# Fitting a minibinder to a response regulator

How does a small protein grip a surface where oily side chains sit beside charges of both signs? It has to cover the nonpolar part without leaving charged groups stranded away from water. That is the problem posed by this target, an Arthrobacter nitrophenolicus response regulator with a CheY-like receiver domain and a winged-helix DNA-binding domain.

The target sequence, which may cover just one domain: MSAEKTAVVIEDDQDIAGLIKGVLGLCGIEAHTTASGEVGVISARQQVPDIVVLDHGLPGLNGLDVLRRIRSFSNMPVLMLTGYPHLADEFMAAGANAVMTKPFRPRSLMEHAQDMLAPHEGGA

The starting minibinder, 87 residues long: RLQIFVYYFRFILKSYAKSNPRLRRALENLRIEVRDGRLVVIVDGSDEIRVEKISDDELVLYFEEIIFVFFIYREGGRVIYDYTIYN

Backbone model:
């Protein structure tokens, strides 16, 4: 049996959260979703997931704030979601590993997840 | 499987509705769910939107001159969810 991979998905839209969880599940990644940025930070710290999928457009503590909090304790892989492609450079500068724009195709999510779970080569 | 399709259907349509208020309003009359292992699509009292369920793997939504086709297929043993738009 292969090692089980896990994800924390921080997304307040139930359709997007359900889609991400379902698609990651098809990749063998067990995802735990939350609509709260604050709960998401706690979950990332406690569960130590292999990947975090983080929407910027959260109510309250937004995605950039969540990313910064995660970076205070971990370099775990973070995939940012945004409806605004112009924000990608800011997210990367804050420590995101990749940025995906909405709407996205499930295939793109699978590819990003694969890339983030691959062993890091050379530059890290 | 079918629940992922419902999530995708709603996600894509909501994304296009952000820039189309008439579509946003029309979607208020549309419900889609999984019931007893099958897709159920309901359009309440509206002639603005029409949904045709070709199968549990293919839905066609008509809105004005726009046609959305949502479908599931298999590729190399993987289940793929996708859509296309015709104007």
């Amino acid at each position: 049996m292969s090692a089980e991979k896990t994800a924390v998905v921080i997304e307040d839209d139930q359709d997007i959260a359900g889609l991400i969880k379902g698609v990651l599940g098809l990749c063998g990644i067990e995802a735990h979703t939350t609509a709260s940025g604050e709960v998401g930070v706690i979950s990332a710290r406690q569960q130590v997931p292999d990947i975090v999928v983080l929407d910027h457009g959260l109510p309250g503590l937004n995605g950039l704030d969540v990313l910064r909090r995660i970076r205070s304790f971990s370099n775990m892989p973070v995939l940012m979601l945004t409806g605004y492609p112009h924000l990608a450079d800011e997210f990367m500068a804050a420590g995101a590993n990749a940025v995906m724009t909405k709407p996205f195709r499930p295939r793109s999510l699978m590819e990003h997840a694969q890339d983030m779970l691959a062993p890091h080569e050379g530059g890290a | 499987r079918l629940q992922i399709f419902v999530y995708y259907f709603r996600f894509i349509l909501k994304s296009y509705a952000k820039s189309n208020p008439r579509l946003r309003r029309a979607l208020e009359n549309l419900r889609i769910e999984v019931r007893d292992g099958r897709l159920v699509v309901i359009v309440d009292g509206s002639d603005e939107i029409r949904v045709e369920k070709i199968s549990d793997d293919e839905l066609v939504l008509y809105f004005e001159e726009i046609i959305f086709v949502f479908f599931i297929y298999r590729e190399g043993g993987r289940v793929i969810y996708d859509y296309t738009i015709y104007n």

Every structure and every effect on binding here is a computed prediction, not a measurement.

The binder's first helix lies across target Leu19, between an acidic patch at Asp13 and Asp15 and a loop around Pro103. Its fifth and sixth strands meet target Arg105 and Arg107. Each round makes replacements in the incumbent, the best design so far, and is judged against it.

## The first helix and its neighbours

What is the best estimate for Tyr7Pro: stronger, weaker or unchanged binding? Much weaker, by this estimate. Binder Tyr7 rests against target Asp15, Gly18 and Leu19, and with proline no reliable complex emerges. Proline removes the broad ring and lacks the backbone NH that a helix uses for hydrogen bonding, so either loss could matter.

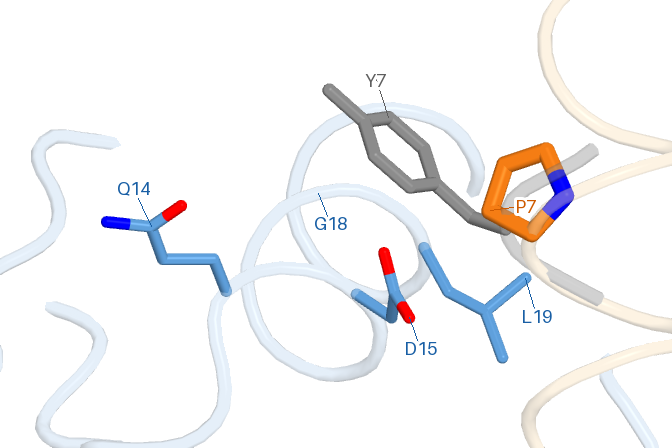
Tyr7Pro beside target Asp15, Gly18 and Leu19, with the old side chain gray, the new one orange and target residues blue. Here and below, any dashes link polar atoms that lie close in one sampled model; a bond that most other predictions lack is treated as absent in the text.

What should we expect Ile4Tyr/Asp82Val/Tyr83His to do to binding? Probably weaken it greatly. In the incumbent, Ile4 covers target Gly22 and Leu26, while Asp82 forms a salt bridge to target Arg105 and Tyr83 makes a backbone hydrogen bond with it. The variant's placement is uncertain. Valine cannot keep the salt bridge and tyrosine may crowd position 4, but the effects cannot be separated.

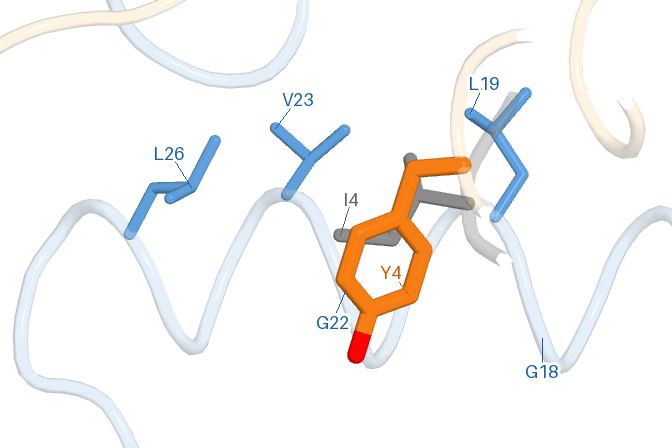
Ile4Tyr near target Gly22, Val23 and Leu26.

Does Arg10Ile do anything to binding at all? Yes, it is predicted to weaken it. Isoleucine still touches target Asp15 but cannot reproduce arginine's salt bridge. Binder Lys14 also stops packing against Asp15, and the hydrogen bonds from binder Tyr73 and Tyr83 to the target's arginines disappear. The charge pair may therefore help position the whole binder.

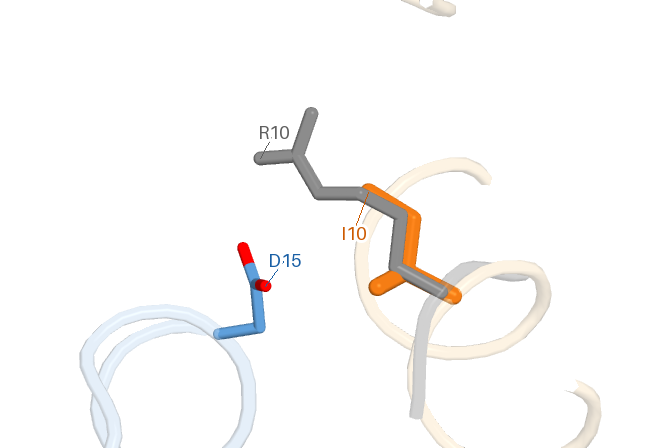
Arg10Ile beside target Asp15.

If the incumbent acquires Ile4Leu/Tyr7Phe/Arg10Lys, which way does predicted binding move? Sharply downward. These positions meet target Leu26, Leu19 and Asp15, respectively, and the variant has no dependable docking arrangement. Each replacement is conservative, yet together they shift a branch point, remove a hydroxyl and shorten a charged side chain, which may spoil a close fit.

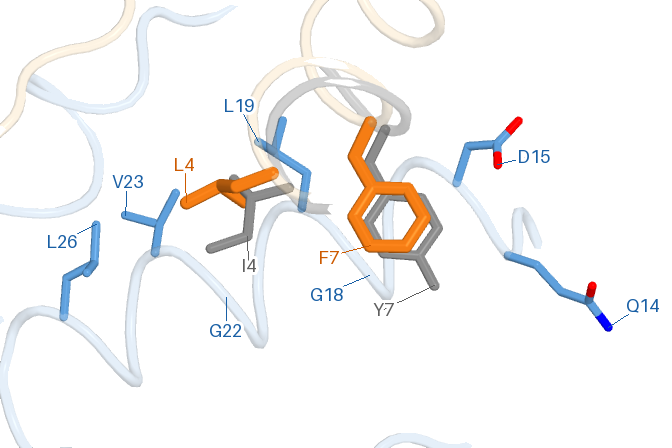
Ile4Leu and Tyr7Phe along the target helix bearing Asp15, Leu19 and Leu26.

Is Ile4Leu/Lys14Ile/Tyr83Gln favourable or unfavourable for binding? Strongly unfavourable, as modelled, with no trustworthy bound structure. Binder Lys14 normally bridges target Asp13 and Asp15, which isoleucine cannot do. That is a plausible cause, although Ile4's fit against target Leu26 and Tyr83's backbone bond to target Arg105 may also suffer.

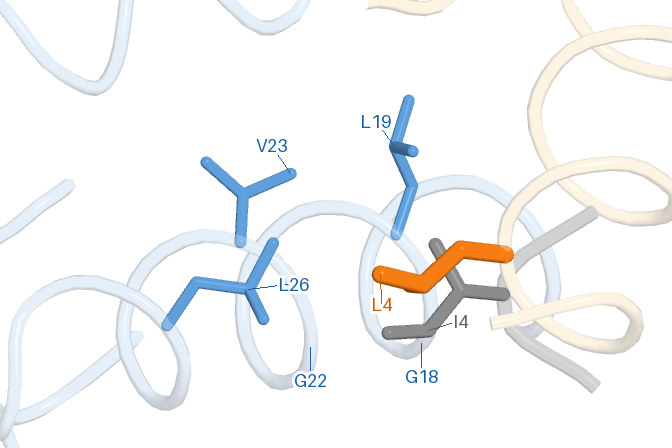
Ile4Leu near target Gly22, Val23 and Leu26.

Say we build in Tyr7Asp/Tyr8Trp/Ser15Leu: gain, loss or no real change? A large predicted loss, leaving the binding geometry unresolved. Aspartate would put a negative charge beside target Asp15. The other replacements add bulk where Tyr8 meets target Leu19 and Pro106 and where Ser15 meets target Pro103. Repulsion and crowding are both possible.

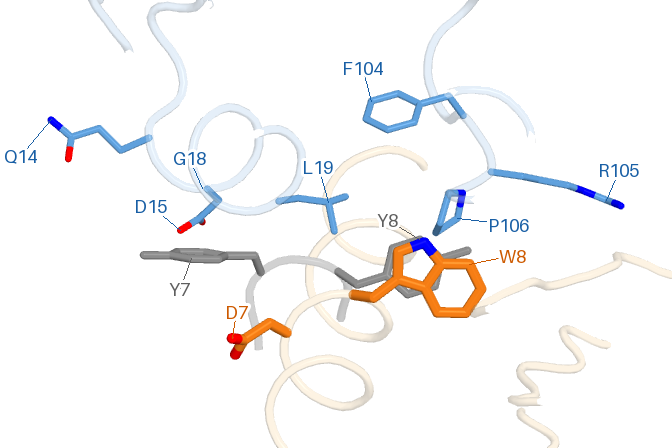
Tyr7Asp and Tyr8Trp near target Asp15, Leu19 and Pro106.

Would Tyr7Gln strengthen, weaken or preserve binding? Weaken it greatly, by this estimate, and again no convincing complex forms. Glutamine is uncharged and comfortable in helices, so helix disruption is a poor general explanation for position 7. More likely, tyrosine's flat ring suits the space above target Gly18, which has no side chain, while also covering Leu19.

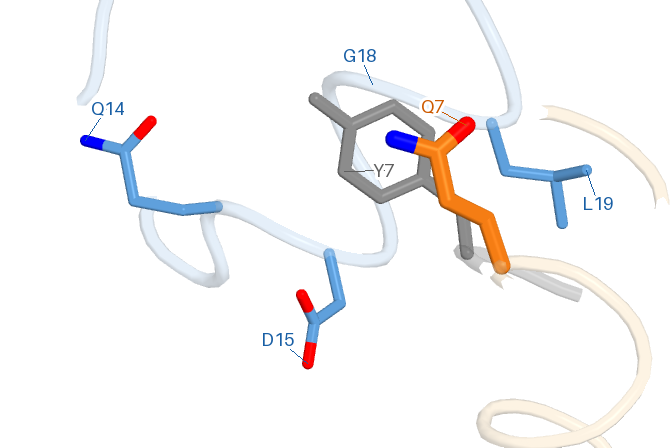
Tyr7Gln beside target Asp15, Gly18 and Leu19.

## Around target Pro106 and the sixth strand

What might Tyr8Glu/Ile80Trp/Tyr81Phe do to binding strength? Probably reduce it severely. In the incumbent, Ile80 only grazes target Arg107, and Tyr81 brushes target Leu26 and Pro106. Tyr8 is more firmly engaged with Leu19 and Pro106, a nonpolar setting ill suited to glutamate. That makes Tyr8Glu a suspect, but the variant cannot be placed well enough to tell.

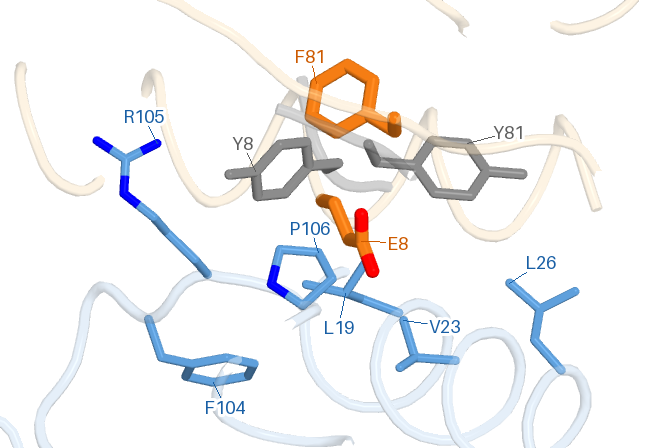
Tyr8Glu and Tyr81Phe near target Leu19, Leu26 and Pro106, with the variant laid onto the earlier design's pose.

Does Thr84Glu make any difference to binding? Yes, it is predicted to strengthen it. Binder Thr84, on the sixth strand, has no lasting contact with the target, whereas glutamate just reaches target Arg105. No new salt bridge appears, so a looser attraction between opposite charges is the likely benefit. This variant becomes the incumbent.

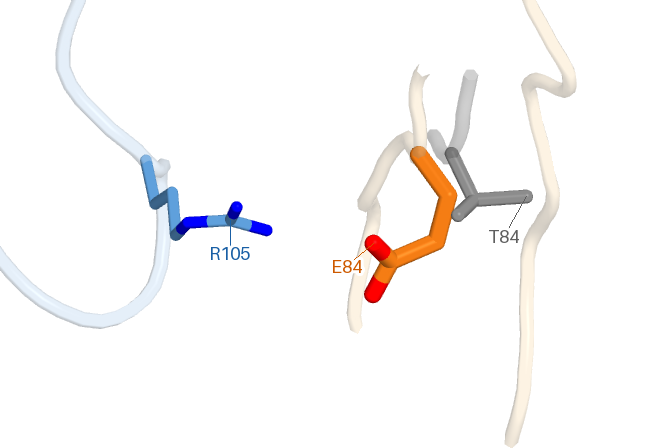
Thr84Glu beside target Arg105.

With Tyr8Phe/Phe9Ile/Glu58Val added, where does binding go? Upward, most likely. Phe8 retains tyrosine's contacts with target Leu19 and Pro106, and shedding the hydroxyl may suit those nonpolar neighbours. Binder positions 9 and 58 stay off the interface but could influence the fold. No single replacement can claim the gain, and all are carried forward.

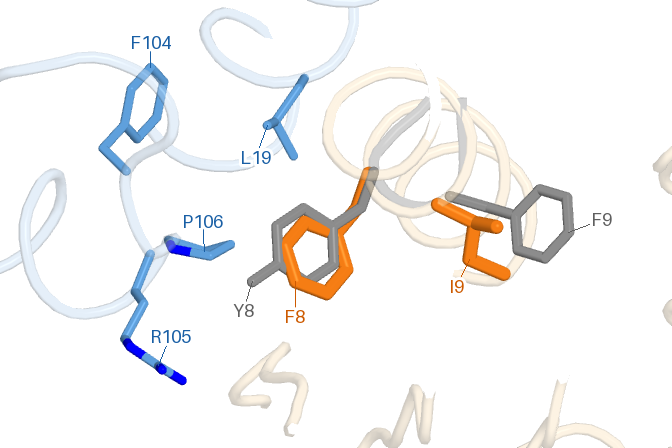
Tyr8Phe and Phe9Ile, with target Leu19, Phe104 and Pro106.

Does Ile12Leu/Arg78Asn/Tyr81Lys favour or disfavour binding? It heavily disfavours it, according to the prediction, and the docking becomes unreliable. Ile12 lightly touches target Pro103 and Phe104, and Arg78 skims target Met110 and Gln114. Tyr81 now sits against target Pro106, so trading its ring for a positive charge near the target's arginines may be the costliest step.

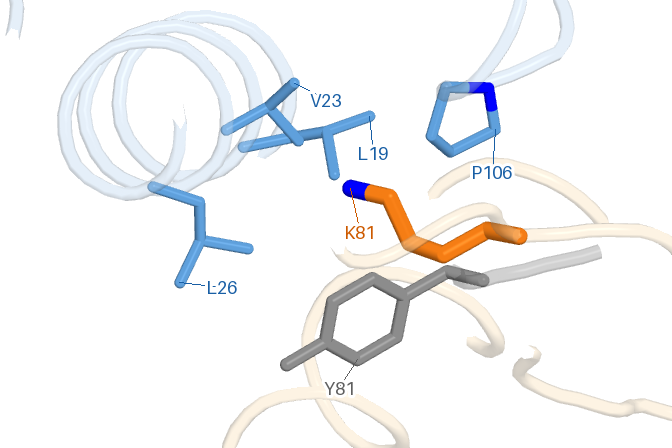
Tyr81Lys near target Leu26 and Pro106, with the variant laid onto the earlier design's pose.

## The acidic patch, the rim and the scaffold

Suppose we introduce Arg10His/Tyr16Val/Glu84Pro: is that a gain, a loss or neither? A large computed loss, with no well-defined complex. Histidine is shorter than arginine and mostly neutral, making it a poor partner for target Asp15. Proline removes the charge near target Arg105 and may distort the strand, while valine shrinks a side chain that grazes target Pro103. Any of these could contribute.

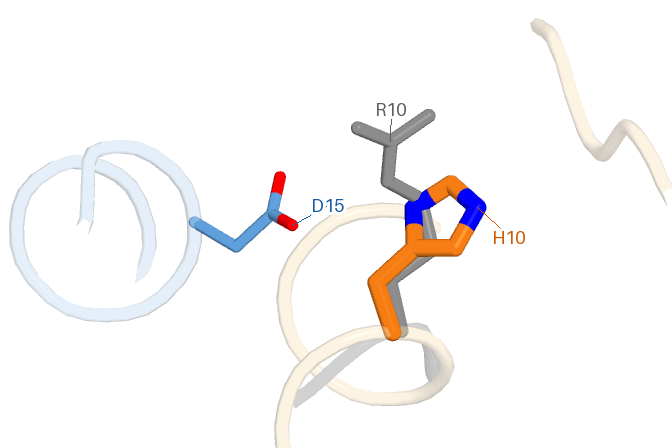
Arg10His beside target Asp15.

Is Ile85Val estimated to strengthen, weaken or preserve binding? Preserve it, more or less. Neither side chain at this sixth-strand position holds a contact with the target, and both suit a strand. Binder Tyr81 picks up packing against target Leu26 without a clear benefit, so the incumbent keeps Ile85.

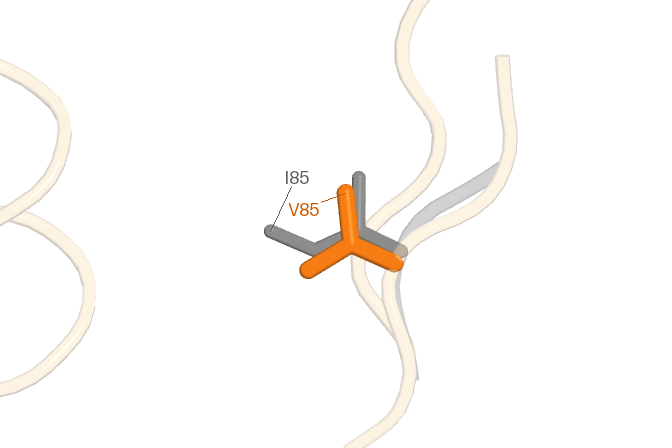
Ile85Val, with no target residue close enough to be drawn.

What would we expect from Ala17Gly/Ser46Ile/Ile54Arg? Probably stronger binding. These binder positions lie in the first helix, a loop and the third strand, and none engages the target consistently before or after. The contacts do not explain the gain. All three replacements join the incumbent.

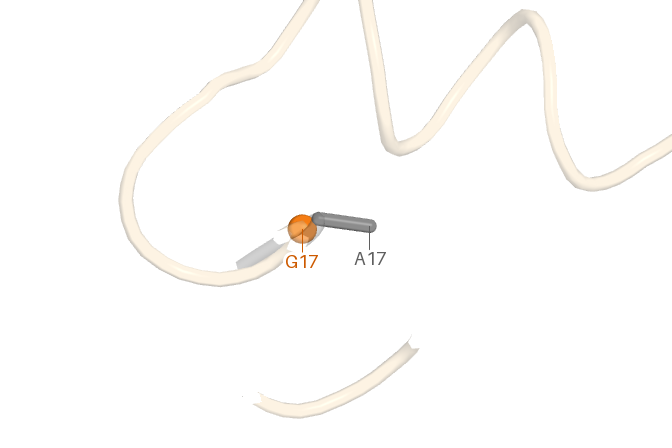
Ala17Gly, with no target residue near enough to show.

Does Arg10Lys/Ser15Leu/Glu75Gly affect binding at all? Yes, it is predicted to weaken it greatly. Lys10 touches target Asp15 but makes no salt bridge, despite its charge. Leu15 keeps serine's contact with target Pro103. Gly75 gives up the salt bridge to target Arg107, and binder Tyr73's hydrogen bond to that arginine goes too. Losing polar anchors on both sides of the site plausibly explains the drop.

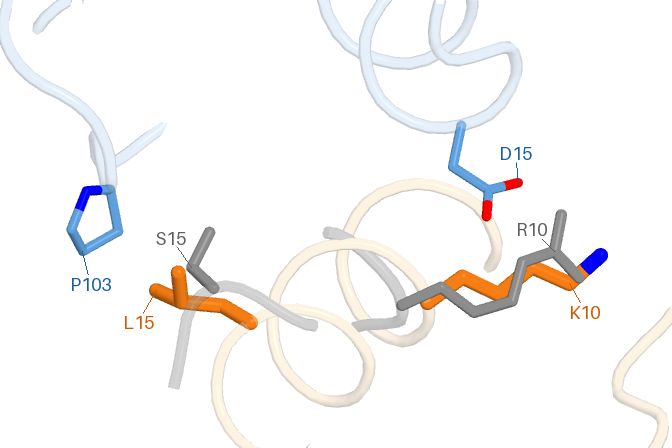
Arg10Lys and Ser15Leu beside target Asp15 and Pro103.

If the incumbent takes on Phe8Val/Ile80Val/Tyr81Phe, in which direction does binding move? Downward, most likely. Val8 still meets target Leu19 and Pro106, while Val80 keeps a faint touch on target Arg107 but loses that on Met110. Phe81 adds target Leu26 to its Pro106 contact, and binder Tyr16 settles against target Pro103. The smaller valines may fill the space less well despite these additions, though no replacement is isolated.

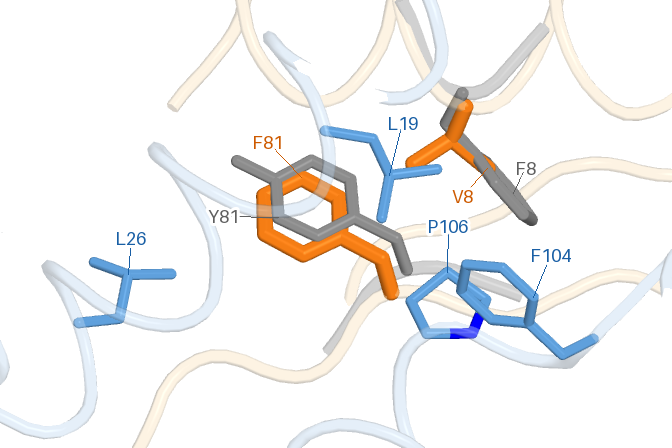
Phe8Val and Tyr81Phe near target Leu19, Leu26 and Pro106.

## What this surface asks for

The best design carries Tyr8Phe/Phe9Ile/Ala17Gly/Ser46Ile/Ile54Arg/Glu58Val/Thr84Glu. It is predicted to bind far better than the start, through a confidently modelled interface.

Its sequence: RLQIFVYFIRFILKSYGKSNPRLRRALENLRIEVRDGRLVVIVDGIDEIRVEKRSDDVLVLYFEEIIFVFFIYREGGRVIYDYEIYN

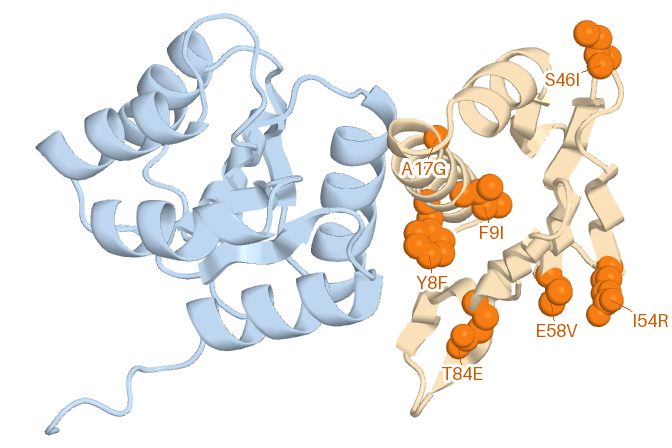
The final complex, with the target pale blue, the binder pale orange and side chains that differ from the start as orange spheres.

The predictions favor a nonpolar centre with matched charges on either side. In the centre, binder Ile4 covers target Gly22 and Leu26, Tyr7 lies over Gly18 and Leu19, and Phe8 and Tyr81 present rings to Pro106. Binder Phe11, never varied, spans target Ile16, Leu19 and the Lys102 to Phe104 loop, while the small Ser15 meets Pro103.

The target's Asp13 and Asp15 patch is best served by the long, positive binder Arg10 and Lys14. On the other side, binder Glu75 and Tyr73 hold target Arg107, while Asp82, the Tyr83 backbone and the nearby Glu84 face Arg105. Binder Arg78 packs against target Met110. One possible weakness remains, as binder Lys18 sits near the like charge of target Lys102.

Single replacements give the clearest guidance: keep Tyr7 and Arg10, and favor glutamate at position 84. The combined rounds suggest, less firmly, avoiding charges in the nonpolar centre, a small side chain at position 8 and the removal of any salt-bridge partner.